The binder, a nanobody, covers a surface of loops and adjoining strands on its target, a cupin type-2 domain-containing protein.

Target sequence: MKQSLHEIPSTPLQAGEGASMQMLISSQTAPHFAMRKFVIKKEGFMPFHTNTVEHEQYVLKGKARVRMGDESFIAQKDDILFIPAGVAHSYHVIGDEDYEFLCLVPNQEDTIAMVKTGGQGCGC

Starting nanobody: QLQLVESGGGLVQAGGSMRLSCAASGTISDMVLGWHRQAPGKQRELVAKIFGDYTKPDDSVKGRFTISRDNTKNTVYLQMNSLKVEDTAVYYCAALNFFDNEWDYWGQGTQVTVSS

The predicted pose of the binder on its target:
């Protein structure tokens, strides 16, 4: 199966600001992993949250301040991120470009929980 | 299977205020909640959303409408102030799981009619 990115609809995400997702390869096609593309517009963000599945990510464009657990760093084009299951993470776009990345996750049940903005002090 | 039930709608004069409530049958603390509205002959539109501590009203109602919630009562609210005739619509409470790409749960709606 081959598809071009422009043939795949982009769906706005309601959690955060300026975020959208394209489901590139879903569980209806692939048995083990889903491939998704995310875009977070300039000045946008995705809030601090946990997942019960791990995430493998490749940054395609732009820069974001990423919080992962108790650490914070800047992710940018050609960076590779691994987010272990249960580790809280967030993205805040910086600079003058949209932040775009590929995100691979296992096709397993995923439970997502929000983490309060001040939760960094609790060691979650 | 989450159920949402709106209340608080009715007739109000322009310039008036009204508060809508949406009771959920289960826990909403990890969900995105929103109020949508649909005027006659128009498409349904998002009016305001809330997730965690973050709220976002649509630009058309910014400064007039405020969304809030009480997680201990599993209830979400829409405070509507300075109402205009063009706010006349059926208002729907909706919810989705965090990072789902569609609103999965909808109430049946409550009519708000703003008279001049």
């Amino acid at each position: 199966m081959k598809q071009s990115l422009h043939e795949i609809p982009s769906t706005p995400l309601q959690a955060g600001e300026g975020a959208s997702m394209q489901m590139l390869i879903s569980s209806q096609t692939a048995p083990h992993f889903a491939m998704r593309k995310f875009v977070i517009k300039k000045e946008g963000f995705m809030p601090f949250h946990t997942n019960t599945v791990e995430h493998e990510q490749y940054v395609l464009k732009g820069k974001a301040r990423v919080r992962m657990g108790d650490e914070s760093f800047i992710a940018q084009k050609d960076d590779i991120l691994f987010i272990p299951a249960g580790v809280a993470h967030s993205y805040h776009v910086i600079g003058d470009e949209d932040y775009e990345f590929l995100c691979l996750v296992p096709n397993q049940e995923d439970t997502i929980a929000m983490v309060k903005t001040g939760g960094q002090g609790c060691g979650c | 299977q989450l159920q949402l039930v709106e209340s608080g709608g009715g007739l109000v004069q322009a310039g008036g205020s009204m508060r809508l409530s949406c009771a959920a049958s289960g826990t909403i603390s990890d969900m995105v909640l929103g109020w949508h509205r649909q005027a006659p002959g128009k498409q349904r539109e998002l009016v305001a959303k809330i997730f965690g501590d973050y709220t976002k009203p649509d630009d058309s109602v910014k400064g007039r409408f405020t969304i809030s919630r009480d997680n201990t009562k599993n209830t979400v609210y829409l405070q509507m102030n300075s109402l205009k005739v063009e706010d006349t619509a059926v208002y729907y409470c909706a919810a989705l799981n965090f990072f789902d790409n569609e609103w999965d749960y909808w109430g049946q709606g409550t009519q708000v009619t703003v008279s001049s």

The covered surface includes the target's Thr11 to Glu17 loop and its segments around Pro47 and Met114. Numbering is sequential along each chain, not by an antibody scheme, and all mutations are in the binder. Structures and binding outcomes alike are computed predictions, with no experiment behind them.

## Mutant 1: positions 49 and 52

Arginine goes in place of both Lys49 and Gly52 in CDR2. Lys49 hydrogen-bonds to the side chain and backbone of target Gln14, while Gly52 grazes target Met114. Carrying these mutations, the binder is predicted to bind worse than the starting design, which remains the current lead. No reliable pose emerges to explain why.

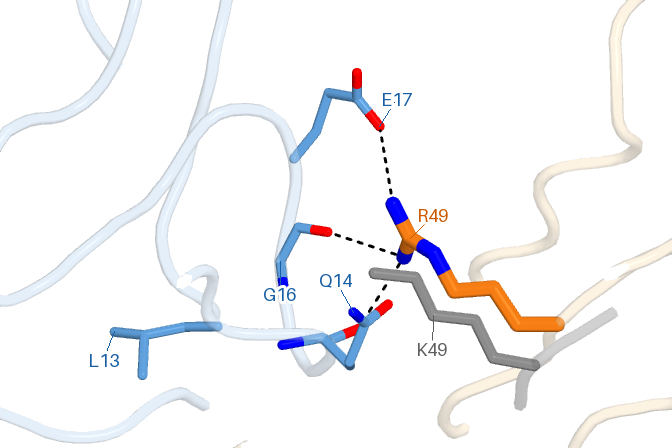
Arginine (orange) in place of Lys49 (gray), with target Leu13, Gln14, Gly16 and Glu17 in blue. Throughout, dashed lines are the polar contacts of just the one model drawn; the text counts only contacts that most of the models share.

## Mutant 2: position 100

Glycine goes in place of Asp100, a CDR3 residue with no lasting target contact. Predicted binding is on par with the current lead's, and the mutation is not kept. Glycine finds no partner either.

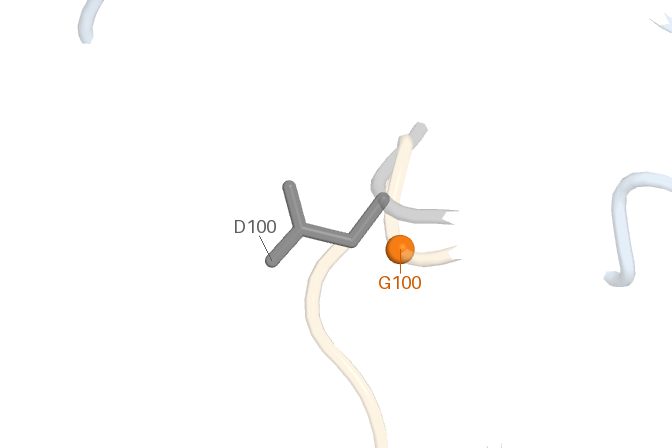
Glycine in place of Asp100, with no target residue near enough to draw.

## Mutant 3: positions 53, 96, 100 and 101

This mutant has glutamate in place of Asp53, valine in place of Leu96, glycine in place of Asp100 and serine in place of Asn101. Asp53 skims target Thr117, Leu96 rests on target Gln14, Asp100 is unengaged and Asn101 meets target Thr11. Binding rises sharply, per model, making this the current lead.

Gly100 and Ser101 hydrogen-bond through their backbones to target Gln14, and Ser101 also bonds to the backbone of target Pro12. Val96 stays on target Gln14 and Glu53 reaches target Lys116, though binder Tyr54 loses its bond to target Glu17. Glycine alone changed little, so its flexibility may help only alongside other mutations.

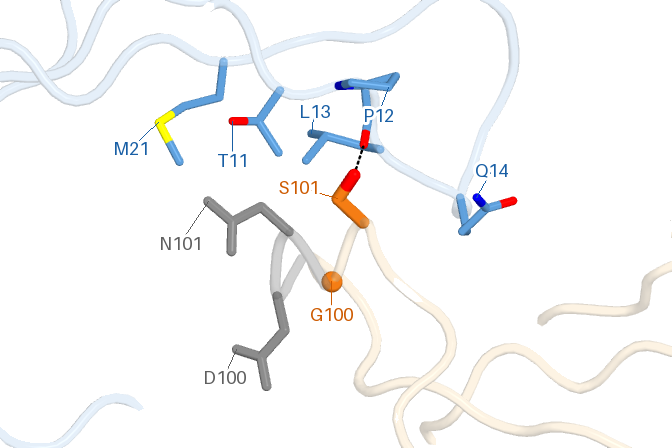
Serine in place of Asn101 and glycine in place of Asp100, beside target Thr11, Pro12 and Gln14.

## Mutant 4: positions 98 and 101

Valine goes in place of Phe98, and threonine in place of Ser101. Phe98 spans target Ala15, Pro47, His49, Ile112 and Met114; Ser101 bonds to target Pro12 and Gln14. The binder is greatly impaired in predicted binding relative to the current lead.

Val98 reaches only target Ile112 and Met114, and Thr101 touches target Pro12 without the hydrogen bond. Either loss could be responsible.

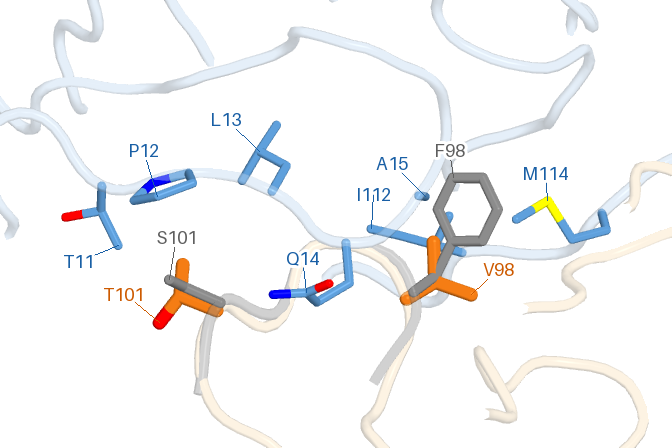
Valine in place of Phe98 and threonine in place of Ser101, near target Pro12, Gln14, Ile112 and Met114.

## Mutant 5: position 51

Tyrosine goes in place of Phe51, which lies against target Ala15, Gly16, Phe45, Pro47 and Met114. Modelled binding is worse than the current lead's. Tyrosine gains a hydrogen bond to the backbone of target Gly16 but leaves target Phe45. The bond may not repay burying a hydroxyl in this largely nonpolar patch.

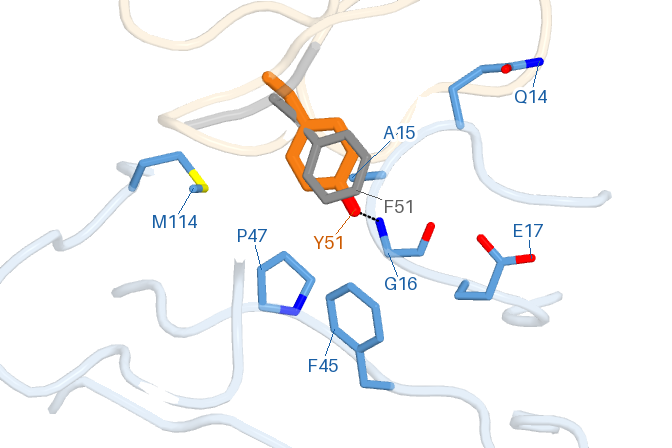
Tyrosine in place of Phe51, among target Gly16, Phe45, Pro47 and Met114.

## Mutant 6: position 99

Tyrosine goes in place of Phe99, which in the current lead contacts target Phe38, Met46 and Ile112. Predicted binding rises, and this becomes the current lead.

The ring stays against target Phe38 and Ile112 and adds a hydrogen bond to target Asn51, probably a well-placed partner for the hydroxyl. Binder Asp30 meanwhile shifts to target Ile112, giving up its bond to the backbone of target Met114.

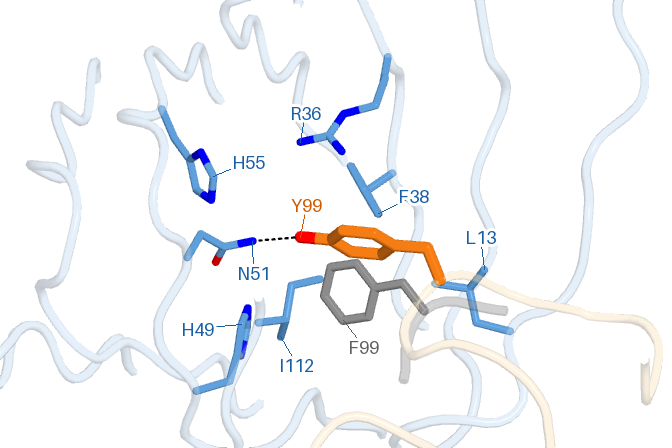
Tyrosine in place of Phe99, with target Phe38, Asn51 and Ile112.

## Mutant 7: positions 29 and 103

Alanine goes in place of Ser29, which brushes target Met114 from CDR1, and phenylalanine in place of Trp103, which leans on target Gln14. Carrying both, the binder is improved in predicted binding and takes over as the current lead. Ala29 remains peripheral and Phe103 still leans on target Gln14, so the contacts do not explain the gain.

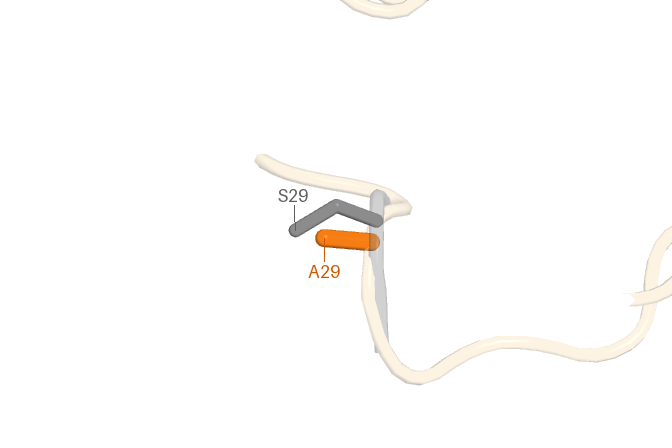
Alanine in place of Ser29, with no target residue close enough to show.

## Mutant 8: positions 32, 53, 54 and 101

The mutations are isoleucine in place of Val32, serine in place of Glu53, leucine in place of Tyr54 and tryptophan in place of Ser101. Val32 touches target Gln14 and Ala15, and Tyr54 covers target Phe45 and Pro47. Glu53 hydrogen-bonds to target Thr117, and Ser101 to target Pro12 and Gln14. Computed binding is far worse than the current lead's.

The bonds to target Thr117 and Pro12 disappear, and Leu54 misses target Pro47. Extra packing by Ile32 and Trp101 apparently cannot compensate, though no single mutation can be blamed.

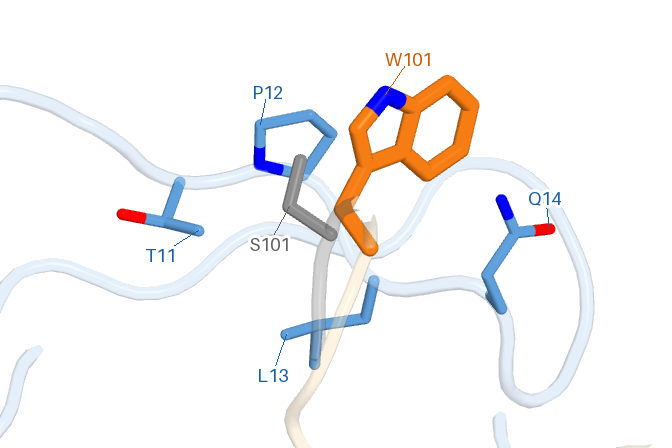
Tryptophan in place of Ser101, along target Thr11 to Gln14.

## Mutant 9: position 103

Serine goes in place of Phe103, whose ring rests against target Gln14. Binding drops steeply from the current lead's, per model. Ser103 makes no lasting contact, and hydrogen bonds vanish between binder Lys49 and target Gln14's side chain, and between binder Ser101 and target Pro12. The ring probably braces this polar network.

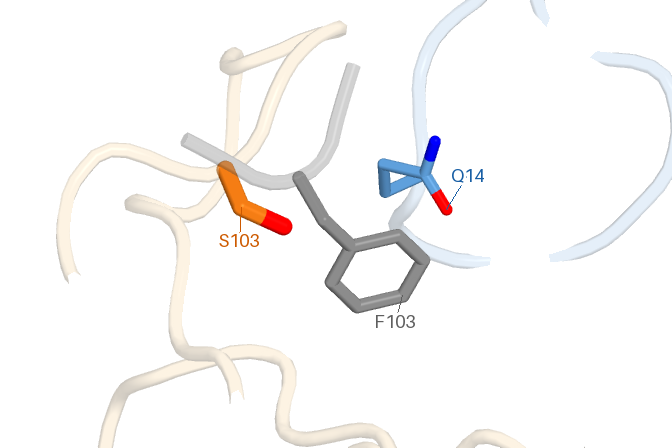
Serine in place of Phe103, beside target Gln14.

## Mutant 10: positions 32 and 52

Serine goes in place of Val32, which sits on target Gln14 and Ala15, and leucine in place of Gly52, which just reaches target Met114. Relative to the current lead, the binder is severely impaired in modelled binding.

Ser32 nearly loses its contacts. Leu52 meets target Pro47, His49 and Met114, while binder Phe51 and Phe98 both lose that methionine, suggesting that leucine crowds them out.

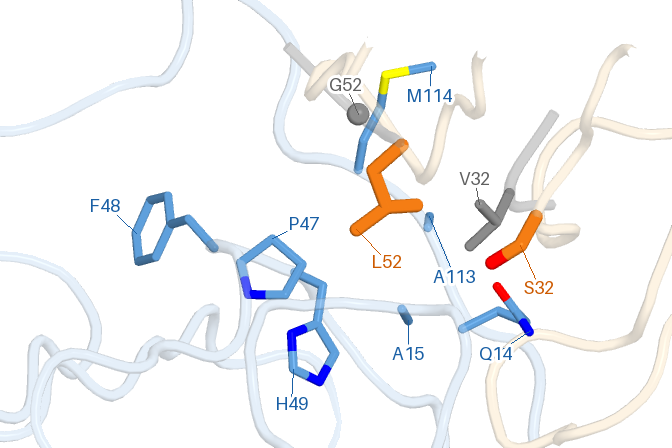
Leucine in place of Gly52 and serine in place of Val32, near target Gln14, Ala15, Pro47 and Met114.

## Mutant 11: positions 99 and 100

Asparagine goes in place of Tyr99, and tyrosine in place of Gly100. Tyr99 contacts target Leu13, Phe38 and Ile112 and bonds to target Asn51; Gly100 pairs backbones with target Gln14. Predicted binding is much worse than the current lead's. The pose is uncertain, so lost ring packing and a stiffer loop are only possible causes.

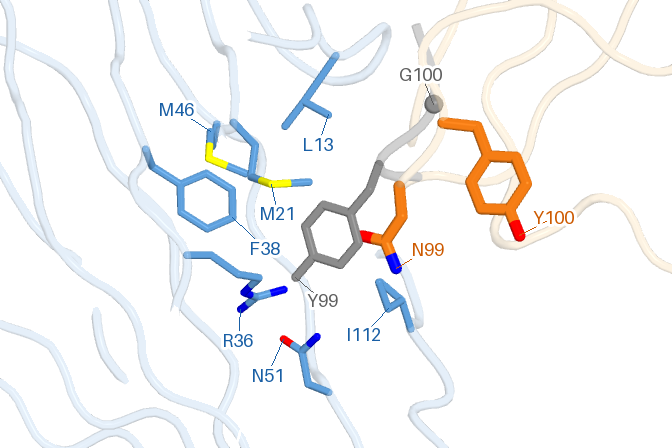
Asparagine in place of Tyr99 and tyrosine in place of Gly100, with target Leu13, Phe38, Asn51 and Ile112.

## Mutant 12: position 52

Valine goes in place of Gly52, which lightly touches target Met114. Modelled binding falls far below the current lead's. Valine adds packing against target Met114 and Lys116, so contacts alone do not explain this. The position may need glycine's small size or backbone freedom.

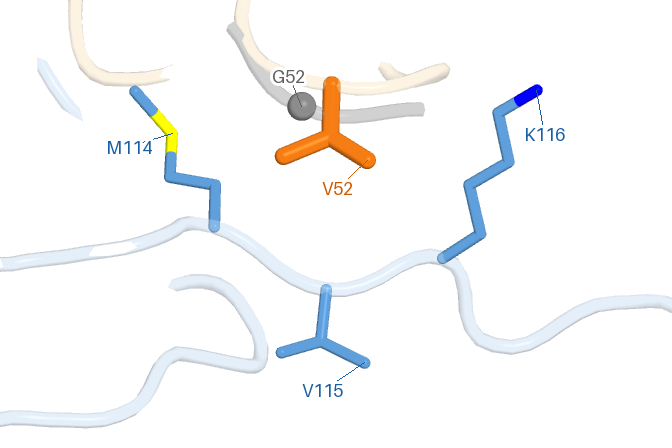
Valine in place of Gly52, next to target Met114, Val115 and Lys116.

## Mutant 13: position 56

Arginine goes in place of Lys56, which forms a salt bridge with target Glu17. The binder is essentially unchanged in predicted binding, and the current lead keeps lysine. Arginine makes the same bridge, suggesting that either positive side chain serves.

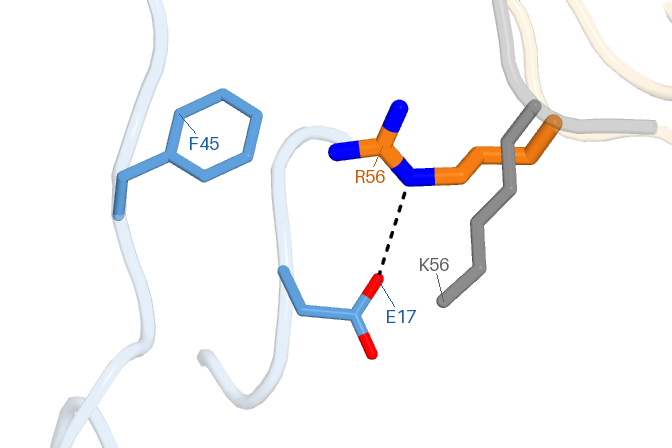
Arginine in place of Lys56, with target Glu17 and Phe45.

## Mutant 14: positions 29, 31, 51 and 104

This mutant has serine in place of Ala29, leucine in place of Met31, valine in place of Phe51 and serine in place of Asp104. Only Phe51, in the patch around target Pro47, makes substantial contact. Expected binding is worse than the current lead's.

Val51 loses target Gly16 and Phe45, and binder Lys49 and Tyr54 rearrange their contacts. Valine may be too short, although the other mutations, still peripheral, could contribute.

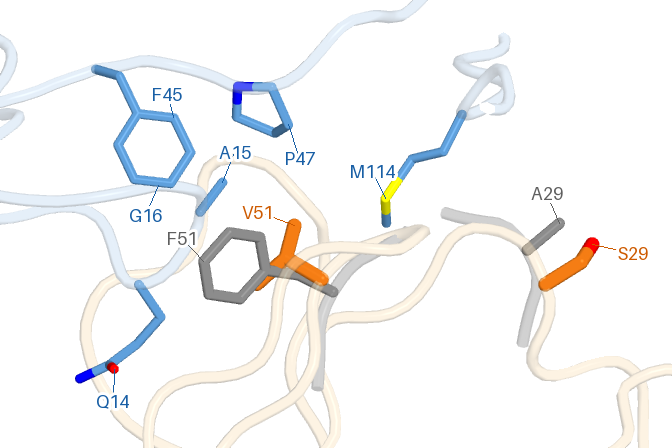
Valine in place of Phe51 and serine in place of Ala29, with target Ala15, Phe45, Pro47 and Met114.

## Mutant 15: positions 32 and 54

Leucine goes in place of both Val32, which contacts target Gln14 and Ala15, and Tyr54, which lies over target Phe45 and Pro47. Binding drops far below the current lead's, per model, and the binder cannot be placed reliably. Crowding at position 32 or removal of the ring at 54 might be responsible.

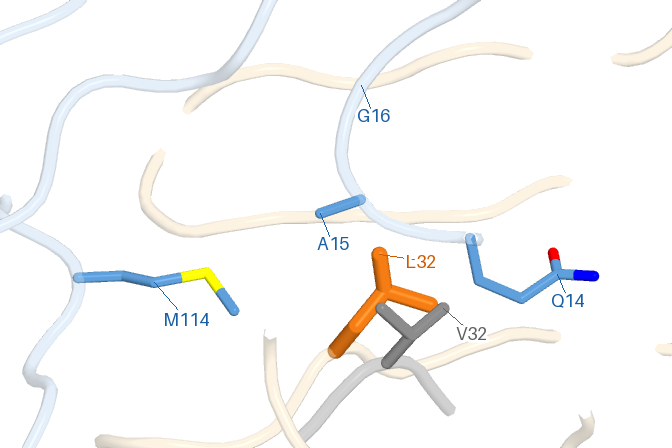
Leucine in place of Val32, near target Gln14, Ala15, Gly16 and Met114.

## Mutant 16: position 51

Tryptophan goes in place of Phe51, which sits among target Ala15, Gly16, Phe45, Pro47 and Met114. Carrying it, the binder is heavily impaired in computed binding relative to the current lead. Tryptophan keeps these partners except target Phe45, and binder Asp30 leaves target Ile112. The larger ring probably fits the space poorly.

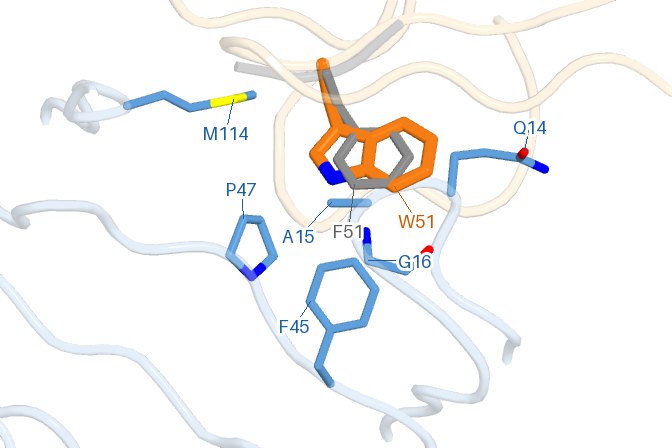
Tryptophan in place of Phe51, among target Ala15, Phe45, Pro47 and Met114.

## Mutant 17: positions 54, 96, 98 and 103

Aspartate goes in place of Tyr54, alanine in place of Val96, and valine in place of both Phe98 and Phe103. Tyr54 and Phe98 cover the surface around target Pro47, while Val96 and Phe103 touch target Gln14. Predicted binding is far worse than the current lead's. There is no dependable pose, but shrinking all these side chains plausibly removes too much packing.

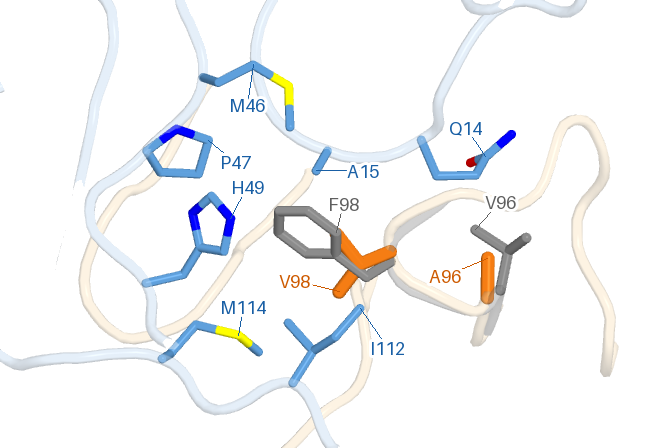
Valine in place of Phe98 and alanine in place of Val96, with target Gln14, Pro47, His49 and Ile112.

## Mutant 18: positions 30 and 51

Asparagine goes in place of Asp30, which touches target Ile112, and leucine in place of Phe51, in the patch around target Pro47. Binding holds steady, per model, and the current lead is retained.

Asn30 hydrogen-bonds to the backbone of target Ile112. Leu51 keeps target Ala15, Pro47 and Met114 but loses target Gly16 and Phe45. Leucine may fill the space adequately, or the new bond may offset a loss.

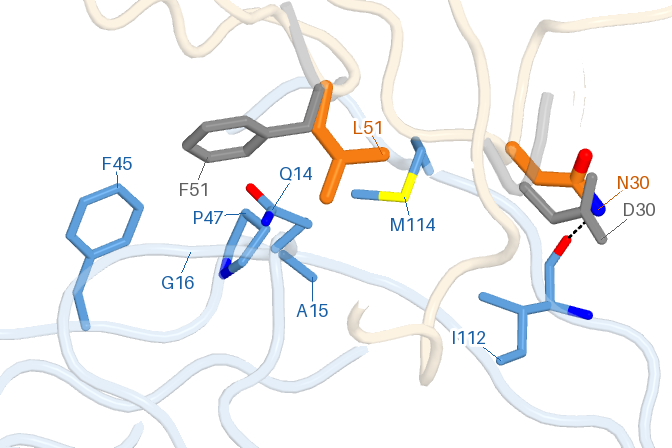
Leucine in place of Phe51 and asparagine in place of Asp30, with target Ala15, Pro47, Ile112 and Met114.

## The best design

Mutant 7 is the best overall, with far better predicted binding than the start. It carries Ala29, Glu53, Val96, Tyr99, Gly100, Ser101 and Phe103, accumulated through mutants 3, 6 and 7.

Final sequence: QLQLVESGGGLVQAGGSMRLSCAASGTIADMVLGWHRQAPGKQRELVAKIFGEYTKPDDSVKGRFTISRDNTKNTVYLQMNSLKVEDTAVYYCAAVNFYGSEFDYWGQGTQVTVSS

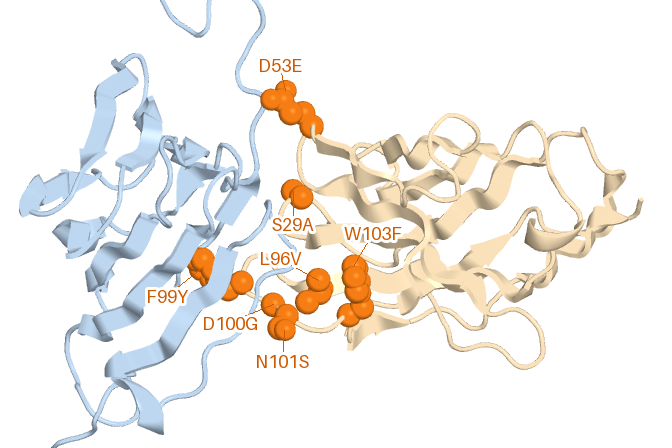
The whole final complex, with the target pale blue, the binder pale orange and side chains that differ from the start as orange spheres.

## What this target wants

The predictions favor a binder that surrounds target Gln14. Binder Lys49 and the backbones of Gly100 and Ser101 supply hydrogen bonds, while Val32, Val96 and an aromatic ring at 103 supply packing. Nearby, lysine or arginine at binder position 56 pairs with target Glu17.

On the mostly nonpolar surface formed by target Phe45, Pro47, Ile112 and Met114, they favor the rings of binder Phe51, Tyr54 and Phe98. Position 51 appears to want a nonpolar side chain of about phenylalanine's size, with leucine tolerated at least alongside Asn30. Tyrosine is preferred at 99, where it both packs and bonds to target Asn51.

In the binder, the predictions argue against replacing Gly52, putting tyrosine or tryptophan at 51, or shrinking 103 to serine. Replacing Val32, Lys49, Tyr54, Phe98, Gly100 or Ser101 also looks risky, though that evidence comes only from combined mutations. An added contact is not enough in itself: the favored side chains appear to fit without disturbing their neighbors.